The starting design is an antibody Fv modelled against a cupin domain-containing protein from Microbacteriaceae, with its heavy-chain loops on the target's strands and its light-chain loops on the neighbouring loops and C-terminal tail. Every structure and binding effect here is computed, and none has been measured.

Target: MNDGQGTAAISIIEDVRAGSPLPAEGMGHATVLAHPDVRIVVLSFAAGHILPGHSAPFPLLMQALDGELVVRTAEQEIALRPGAVLRLDAALRHEVEAVIDSRLMLTLMTKK

Starting design: VH: EVQLQQSGTVLARPGASVKMSCEASGYIPPLSWVHWVKQRPGQGLEWIGAINLDNLETSYIQKFKGKAKLTAVTSTTSVYMELSSLTNEDSAVYYCTLTDEVSYNNYWGQGTLVTVSA VL: EIVLTQSPVTLSVTPGDSVSLSCRASRDIDVHLHWFQQTSHESPRLLIKYADFLDSGIPSRFSGSGSGTDFTLSINSVETEDFGMYFCQQDYEPPHTFGGGTKLEIK

Modelled complex:
């Protein structure tokens, strides 16, 4: 860890996918950015993989970088394709399934 | 539900090294770190360092750089801490604790008692 | 490194009292503060994460508030199982330091 992650005025991530290659099976993951006010994570799913239900203590944005995912909550099932942005409230329980090989970017807004 | 099982009590002499373990079982959330915490008798909690279970990146408080060494075996989800050049000041309970970066789920081991005496 | 100062060092109360414990950070840490409880001879357990978010399974008599440098853990109507040590910890930046603790004891 270094102080630059928490205090730099400008941070650039040239390729958010670079640290999280698509696996043959299961799921890979990497933290792409860790600032005090924002955390960006990329999850890489093999087709058919399910990230089991979970929740986060902060509001969450989800964006497919490629592929297609389904995001499920207690009340809704949402198809997520590249170009869409899904926002979830803090504490809202959800699971994610990849329909095909997919990479999902999560942005956690960690400042109030 | 993650469970953390720590290795047993260590009786050691000054100058020796000890390697203790923390074995994680159950569903381990993605982006998890295992942290190590020292607690001397009757005293508070002191953060030693952490290791990332995905990429094995480590971070240490300055006091423990060169003193503590964290390693992990990801296939069995086992984490180790080696303390070198033991002194009486190293007599403490050492906890491992696991936290993930997304949900901040938090789990603690039962602690490992280390006693250093001549 | 960020210093967390907890006060009071010791707080003596009768079951049923409501109490507040303070944690002050040496720098602005926004809401990156967590509260842990450690009762007799047991491992610590998380009570509150990110200043005010109650962890799953923790009784609602516990609550947290604050941001920046001043944080409070509140216990509404203390129960006998609540006596023990309370620690704050920050994860705004490494090292992830703890406060010195507050002992909650029976009067």
């Amino acid at each position: 860890m270094n102080d630059g992650q928490g205090t730099a005025a400008i941070s650039i991530i040239e390729d958010v996918r670079a640290g999280s290659p698509l696996p043959a099976e299961g799921m890979g993951h990497a933290t792409v950015l860790a600032h005090p006010d924002v955390r960006i994570v990329v999850l890489s799913f093999a087709a058919g993989h399910i990230l089991p239900g979970h929740s986060a203590p902060f509001p969450l944005l989800m964006q497919a970088l490629d592929g297609e995912l389904v995001v499920r909550t207690a009340e809704q099932e949402i198809a997520l394709r590249p170009g869409a942005v899904l926002r979830l409230d803090a504490a809202l329980r959800h699971e994610v399934e990849a329909v095909i090989d997919s990479r999902l970017m999560l942005t956690l807004m960690t400042k109030k | 539900e993650v469970q953390l099982q720590q290795s047993g009590t260590v009786l050691a002499r000054p100058g020796a090294s000890v390697k203790m373990s923390c074995e994680a079982s159950g569903y381990i959330p993605p982006l998890s770190w295992v942290h190590w915490v020292k607690q001397r008798p009757g005293q508070g909690l002191e953060w030693i360092g952490a290791i990332n279970l995905d990429n094995l990146e480590t971070s240490y408080i300055q006091k423990f750089k060169g003193k503590a060494k964290l390693t992990a075996v990801t296939s069995t989800t086992s984490v180790y801490m080696e303390l070198s050049s033991l002194t009486n000041e190293d007599s403490a309970v050492y906890y491992c604790t696991l936290t993930d970066e997304v949900s901040y789920n938090n789990y603690w081991g039962q602690g490992t008692l280390v006693t250093v005496s001549a | 490194e960020i210093v967390l100062t907890q006060s009071p060092v010791t707080l003596s109360v009768t079951p049923g009292d409501s109490v507040s414990l303070s944690c002050r950070a040496s720098r602005d840490i926004d809401v990156h503060l967590h509260w842990f409880q450690q009762t007799s001879h047991e491992s610590p357990r998380l009570l509150i994460k990110y200043a005010d978010f109650l962890d799953s399974g923790i009784p609602s008599r516990f609550s947290g508030s604050g941001s920046g440098t001043d944080f409070t853990l509140s216990i509404n109507s203390v129960e006998t199982e609540d006596f023990g040590m309370y620690f704050c910890q920050q994860d705004y930046e490494p090292p992830h330091t703890f406060g010195g603790g507050t002992k909650l004891e029976i009067k």

Numbering runs sequentially along each chain. Binder residues carry VH or VL, and all others belong to the target. At the outset, VH Leu31 rests on His29, Ala30 and Val41, while VL Tyr50 covers Pro57 and Phe58. Salt bridges join VH Glu101 to Arg39 and VL Asp52 to Lys112.

If the binder carried VH Asp54 to His and VH Glu57 to Tyr, would it bind more strongly?

Prediction: No, binding stays about the same. VH His54 still touches His29, now hydrogen bonding to its backbone, while VH Tyr57 gives up the glutamate's bond to the Met1 backbone. Neither acid seems essential, and the starting design remains the current lead.

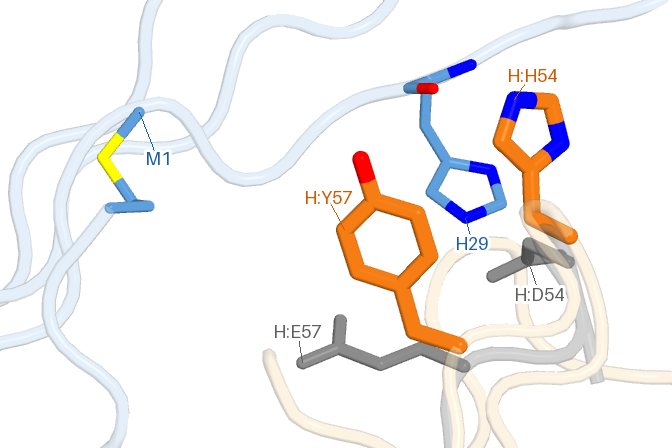
VH Asp54 to His and VH Glu57 to Tyr beside Met1 and His29, with old side chains gray, new ones orange and target residues blue. Throughout, dashed lines are the polar contacts of just the one model drawn; the text follows the consensus of the predictions, so the two can differ.

Do VH Leu31 to Asn and VH Ser103 to Val leave affinity intact?

Prediction: No, affinity drops sharply. The candidate has no reliable pose, so explanations are tentative. Asparagine puts a polar amide where leucine met Ala30 and Val41, and valine crowds a spot where serine bonded to the Ser55 backbone. Either could be responsible.

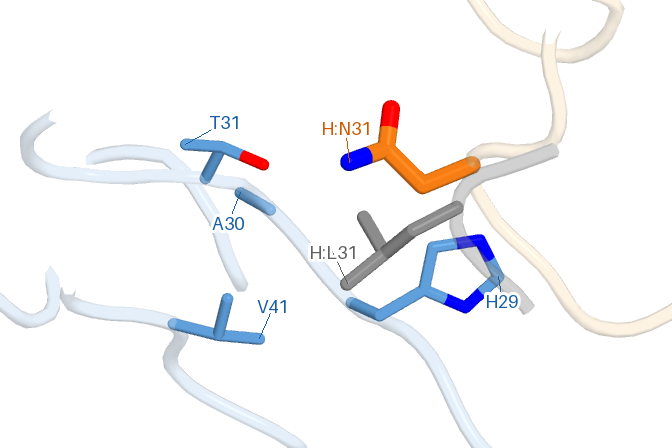
VH Leu31 to Asn, laid onto the earlier design's pose, near His29, Ala30, Thr31 and Val41.

Are VH Ser103 to Glu and VL Phe53 to Tyr tolerated without loss of affinity?

Prediction: No, affinity is lost. Again the placement is uncertain. Glutamate may be too long or too charged for the serine's place by Ser55, or the tyrosine hydroxyl may suit Pro57 and Ala91 less well than a plain ring.

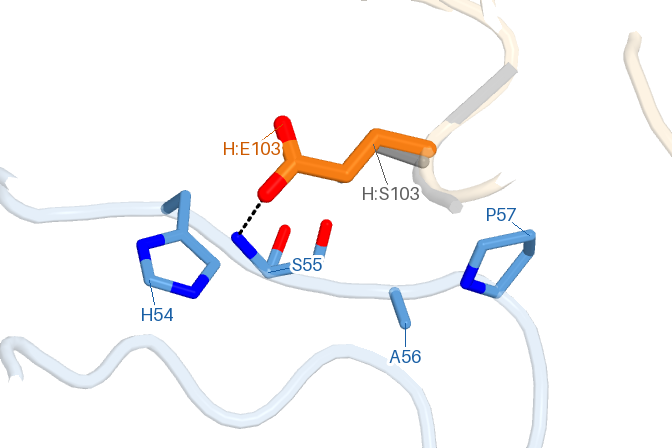
VH Ser103 to Glu beside His54, Ser55, Ala56 and Pro57.

How do VL Tyr50 to Leu and VL Tyr92 to Trp alter recognition of the target?

Prediction: Recognition is essentially unchanged. VL Leu50 still covers Pro57 and Phe58, and VL Trp92 reaches Lys111 as well as Pro36. The binder shifts, bringing VH Tyr104 onto Pro57 and Phe58 but drawing VH Leu31 off His29 and Ala30. These effects may cancel, and neither substitution is kept.

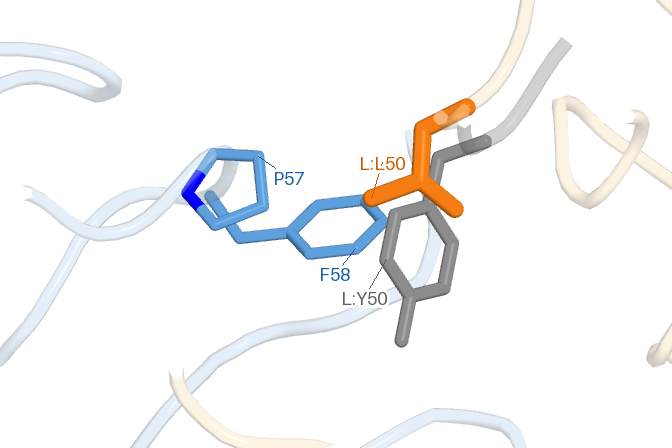
VL Tyr50 to Leu next to Pro57 and Phe58.

With VH Pro30 to Phe and VL Asp91 to Ser, would the binder lose its grip?

Prediction: No, its grip tightens. VH Phe30 keeps the proline's contacts with Met27 and His29 and extends to the hydrophobic Leu43 and Leu51. VL Asp91 had no lasting contact, whereas serine touches Met1 and hydrogen bonds to Asp3, which an aspartate would tend to repel. As the binder repositions, VH Trp33 and VH Thr99 also meet the target's N-terminus. Both substitutions may help, and this becomes the current lead.

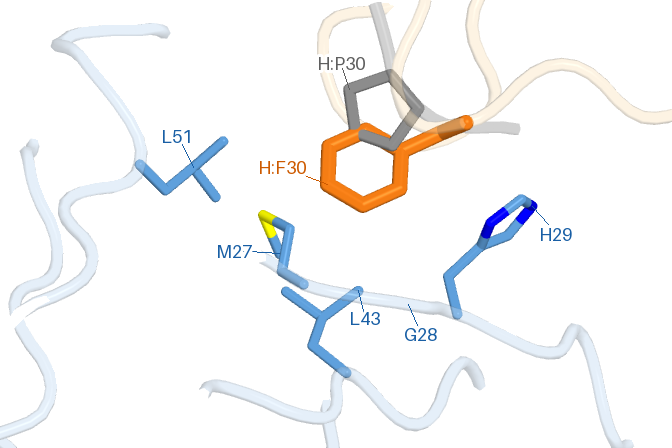
VH Pro30 to Phe among Met27, Gly28, His29, Leu43 and Leu51.

Would VH Tyr104 to Phe and VL Val31 to Ile strengthen binding?

Prediction: Yes, binding gets stronger. Without its hydroxyl, the VH ring stays on Pro57 and Leu108 and trades Ala56 for Arg39 and Phe58. The longer VL Ile31 adds Lys111 to its contacts with Phe58 and Lys112. Closer nonpolar packing is a plausible reason, and both are carried forward.

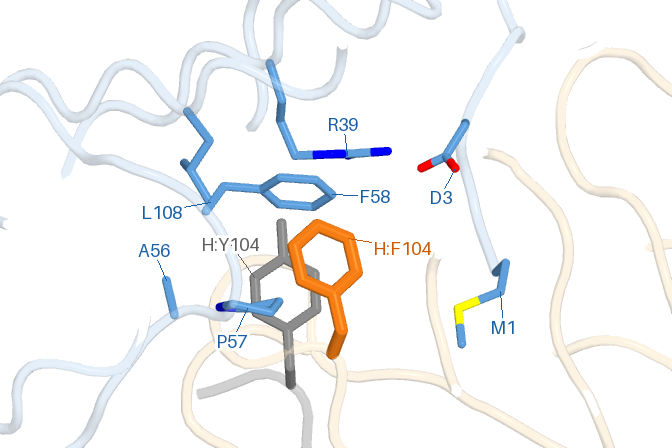
VH Tyr104 to Phe with Arg39, Ala56, Pro57, Phe58 and Leu108.

Is affinity left intact by VH Phe30 to Val and VL His96 to Asn?

Prediction: Affinity actually increases. VH Val30 touches only His29, giving up Met27, Leu43 and Leu51, but VH Val102 now reaches Leu43 and His54. VL Asn96 preserves the histidine's hydrogen bond to the Met1 backbone. The contacts do not clearly explain the gain. This candidate becomes the current lead.

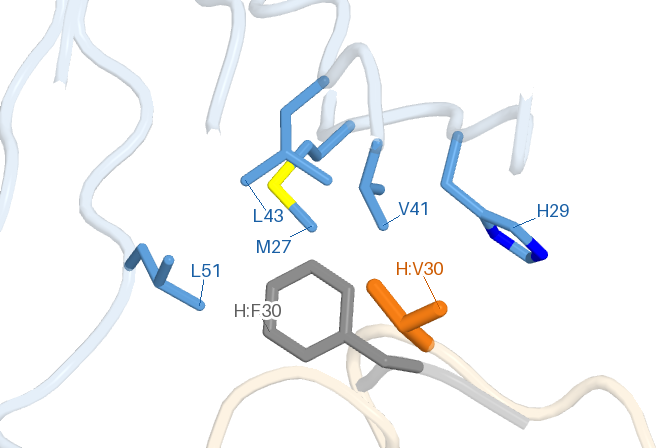
VH Phe30 to Val near Met27, His29, Val41, Leu43 and Leu51.

Can the binder take VH Tyr27 to Leu and VH Leu31 to Asp without losing affinity?

Prediction: No, a great deal is lost. VH Tyr27 bonded to His49 and leaned on Pro52, and leucine holds neither. VH Leu31 was only grazing His29, and aspartate finds a hydrogen bond to the Thr31 backbone. That may be poor payment for placing a charge near a largely nonpolar patch, though the missing tyrosine could matter as much.

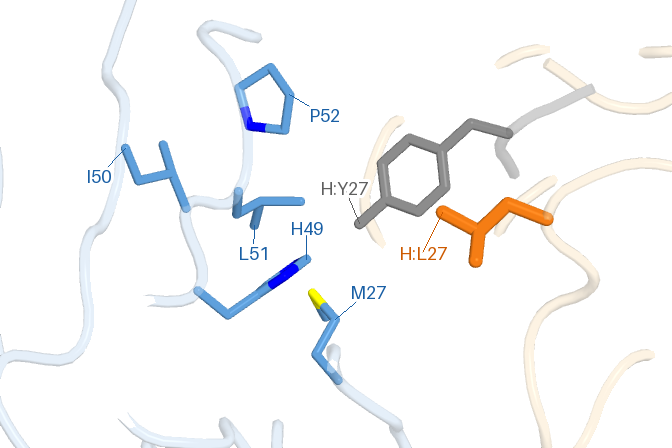
VH Tyr27 to Leu near His49, Ile50, Leu51 and Pro52.

What do VL Phe53 to Val and VL Tyr92 to Gln do to recognition?

Prediction: Recognition worsens. VL Val53 keeps Pro57 but falls short of Ala91. VL Gln92 retains the backbone hydrogen bond with Gly4 but no longer rests on Pro36. Aromatic faces pack well against proline, so losing these rings probably costs useful contact.

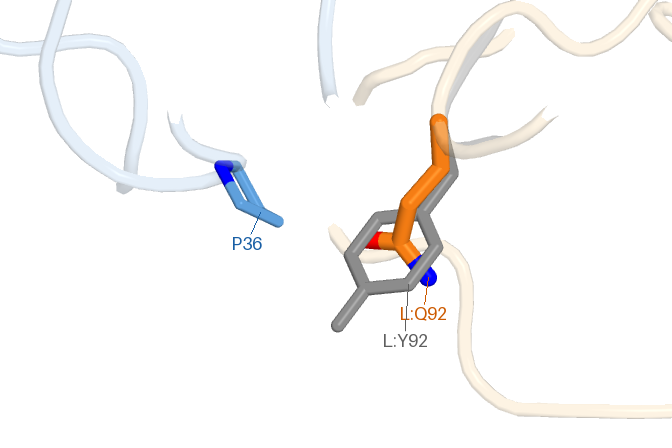
VL Tyr92 to Gln beside Pro36.

Would a variant with VH Ser103 to Val and VL Tyr50 to Phe lose its grip?

Prediction: Yes, its grip loosens greatly. No dependable pose emerges. In the current lead, VL Tyr50 lies against Met1, Asp3, Pro57 and Phe58 and hydrogen bonds to Asp3, which phenylalanine's side chain cannot do. VH Ser103 sits against His54, and its replacement again accompanies a setback, suggesting limited room, although it never changes alone.

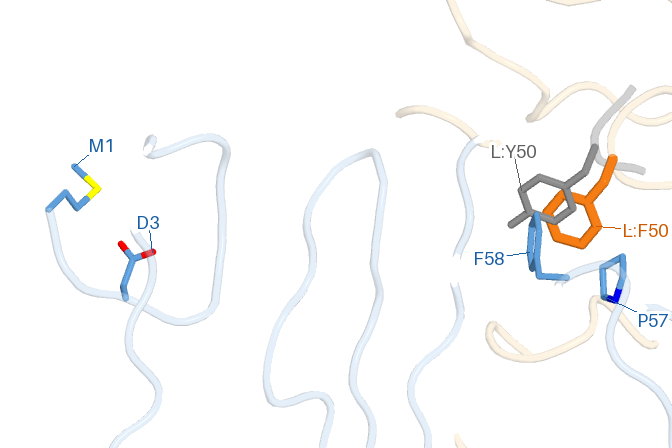
VL Tyr50 to Phe among Met1, Asp3, Pro57 and Phe58.

If the binder carried VH Val30 to Phe and VL Leu54 to Arg, would binding get stronger?

Prediction: No, it weakens instead. VH Phe30 regains Met27, Leu43 and Leu51, while VH Val102 loses Leu43 and His54, so the two may compete for space. VL position 54 makes no sustained contact with either side chain, but arginine could act indirectly through charge or loop shape.

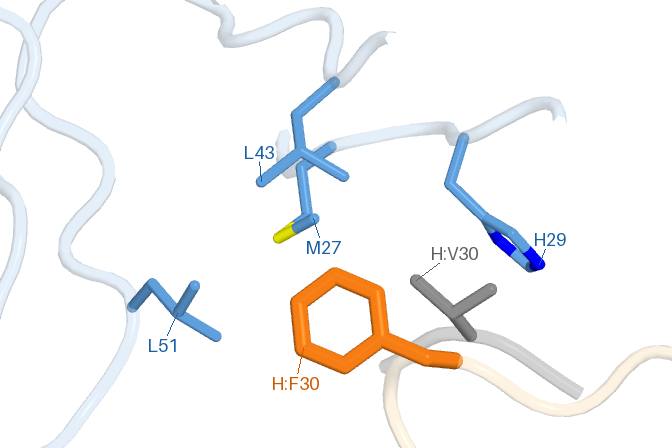
VH Val30 to Phe facing Met27, His29, Leu43 and Leu51.

Do VH Leu31 to Pro and VH Trp33 to Asp leave affinity intact?

Prediction: Yes, affinity is about the same. Proline settles onto His29, Ala30 and Val41, where leucine only brushed His29. VH Asp33 scarcely reaches Asn2, whereas tryptophan lay against both Asn2 and Gln5. A gain may be masking a loss, and the current lead stays.

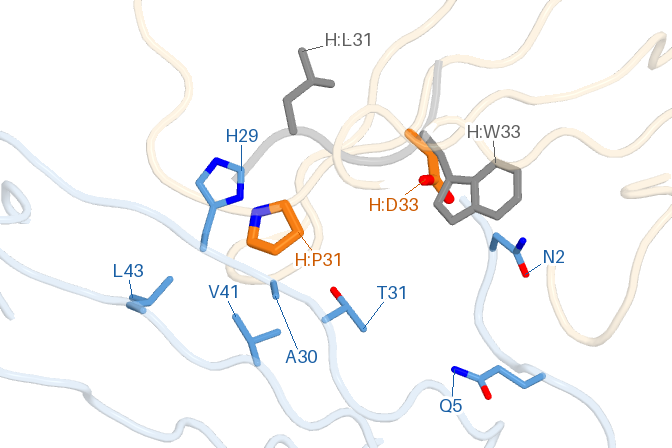
VH Leu31 to Pro and VH Trp33 to Asp with Asn2, Gln5, His29, Ala30 and Val41.

Are VH Glu101 to Asp and VL Pro94 to Ser tolerated?

Prediction: Yes, with affinity roughly unchanged. The shorter acid keeps the Thr31 hydrogen bond and the Arg39 salt bridge, so charge seems to matter more than length. Serine gives up only the proline's faint contact with Asn2 and Gly4. Neither is adopted.

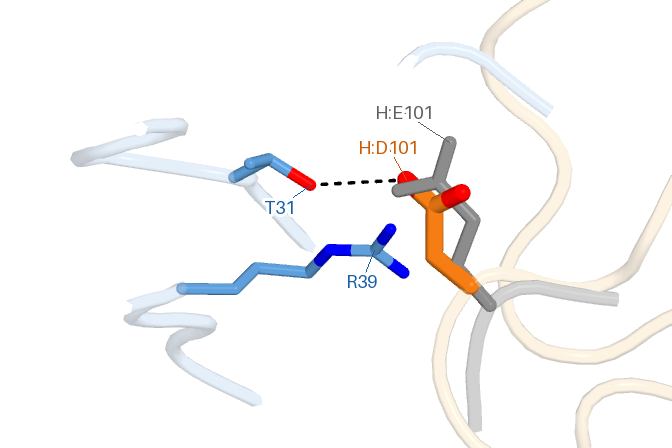
VH Glu101 to Asp beside Thr31 and Arg39.

How do VH Tyr27 to Phe and VL Ser91 to Arg change recognition?

Prediction: Recognition worsens. VH Phe27 touches Leu51 and Pro52 but loses the bond to His49. VL Ser91 nestled against Met1 and held Asp3 through both backbone and side chain, while arginine only skims Met1, Asn2 and Asp3. Despite its complementary charge, it is probably too large for this spot.

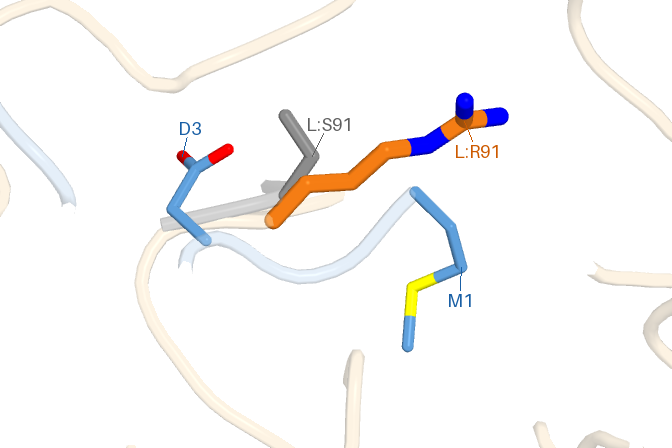
VL Ser91 to Arg next to Met1 and Asp3.

Would VH Leu31 to Ile and VH Phe104 to Thr loosen the binder's grip?

Prediction: No, its grip stays about the same. VH Ile31 makes a backbone hydrogen bond to His29. VH Thr104 keeps Pro57 but loses Ala56, Phe58 and Leu108, so the ring appears less essential than its contacts suggest, or gains elsewhere compensate. The current lead is retained.

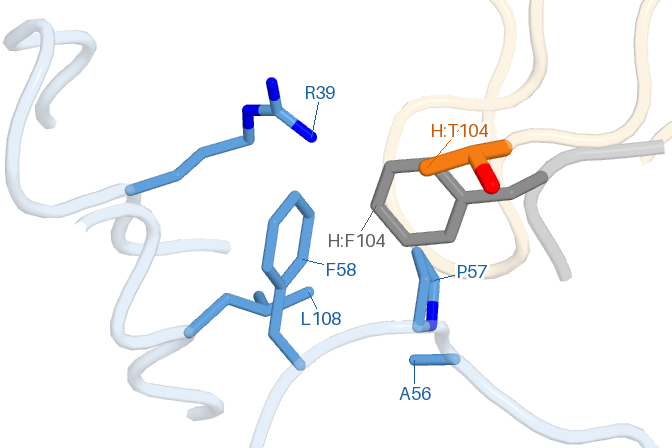
VH Phe104 to Thr with Ala56, Pro57, Phe58 and Leu108.

Would the binder hold the target more strongly with VH Val30 to Phe and VH Leu31 to Pro?

Prediction: Yes, binding gets stronger. VH Pro31 lies across His29, Ala30, Thr31 and Val41. VH Phe30 leaves the valine's spot on His29 for Leu43, Leu51 and His54, and VH Pro29 picks up Met27. Neither substitution brought a gain with its previous partner on this same lead, so the rigid proline may shape the loop to seat the ring differently. Both are kept.

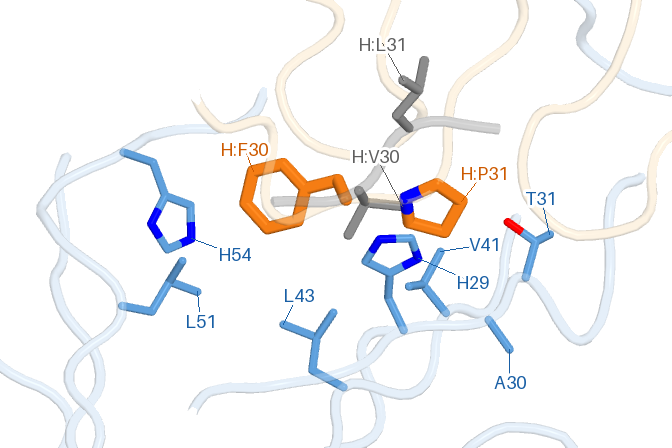
VH Val30 to Phe and VH Leu31 to Pro against His29, Ala30, Thr31, Val41, Leu43, Leu51 and His54.

Does affinity survive VH Thr99 to Ile and VL Ser91 to Thr?

Prediction: No, it drops steeply. Both positions still touch Met1, and VL Thr91 keeps the bonds to Asp3, so their contacts do not explain the fall. Extra bulk on either side of Met1 may strain the fit, and VH Pro29 does slip off Met27 and Leu51. The current lead stands.

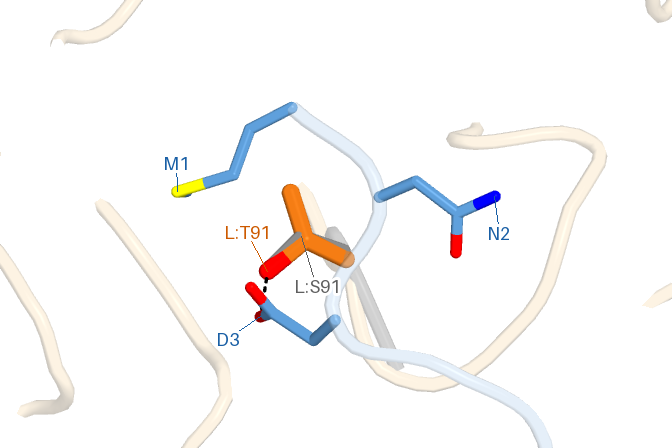
VL Ser91 to Thr beside Met1, Asn2 and Asp3.

The best design overall carries VH Phe30, VH Pro31, VH Phe104, VL Ile31, VL Ser91 and VL Asn96. It is predicted to bind far better than the starting design, with a confidently modelled interface.

Final design: VH: EVQLQQSGTVLARPGASVKMSCEASGYIPFPSWVHWVKQRPGQGLEWIGAINLDNLETSYIQKFKGKAKLTAVTSTTSVYMELSSLTNEDSAVYYCTLTDEVSFNNYWGQGTLVTVSA VL: EIVLTQSPVTLSVTPGDSVSLSCRASRDIDIHLHWFQQTSHESPRLLIKYADFLDSGIPSRFSGSGSGTDFTLSINSVETEDFGMYFCQQSYEPPNTFGGGTKLEIK

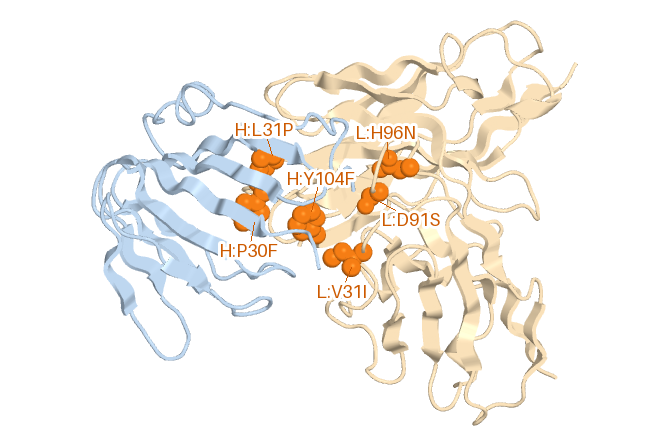
The whole final complex, with the target pale blue, the binder pale orange and side chains that differ from the start as orange spheres.

The predictions favor nonpolar cover for the target's strands: VH Pro31 over His29, Ala30, Thr31 and Val41, paired with VH Phe30 against Leu43 and Leu51. The value of that ring appears to depend on its neighbours. They also favor an acid at VH 101 for Arg39, with VL Asp52 remaining opposite Lys112 and VL Ile31 against the tail's lysines.

The target's N-terminus is best served by small polar residues at VL 91, VL 96 and VH 99, with VL Tyr50 bonding to Asp3. Aromatic rings at VL 53 and VL 92 suit Pro57 and Pro36, while VH 104 is more forgiving.

Since substitutions come in pairs, the warnings are provisional. The predictions argue against extra bulk around Met1, anything larger than serine at VH 103, asparagine or aspartate at VH 31, and giving up the tyrosine at VH 27.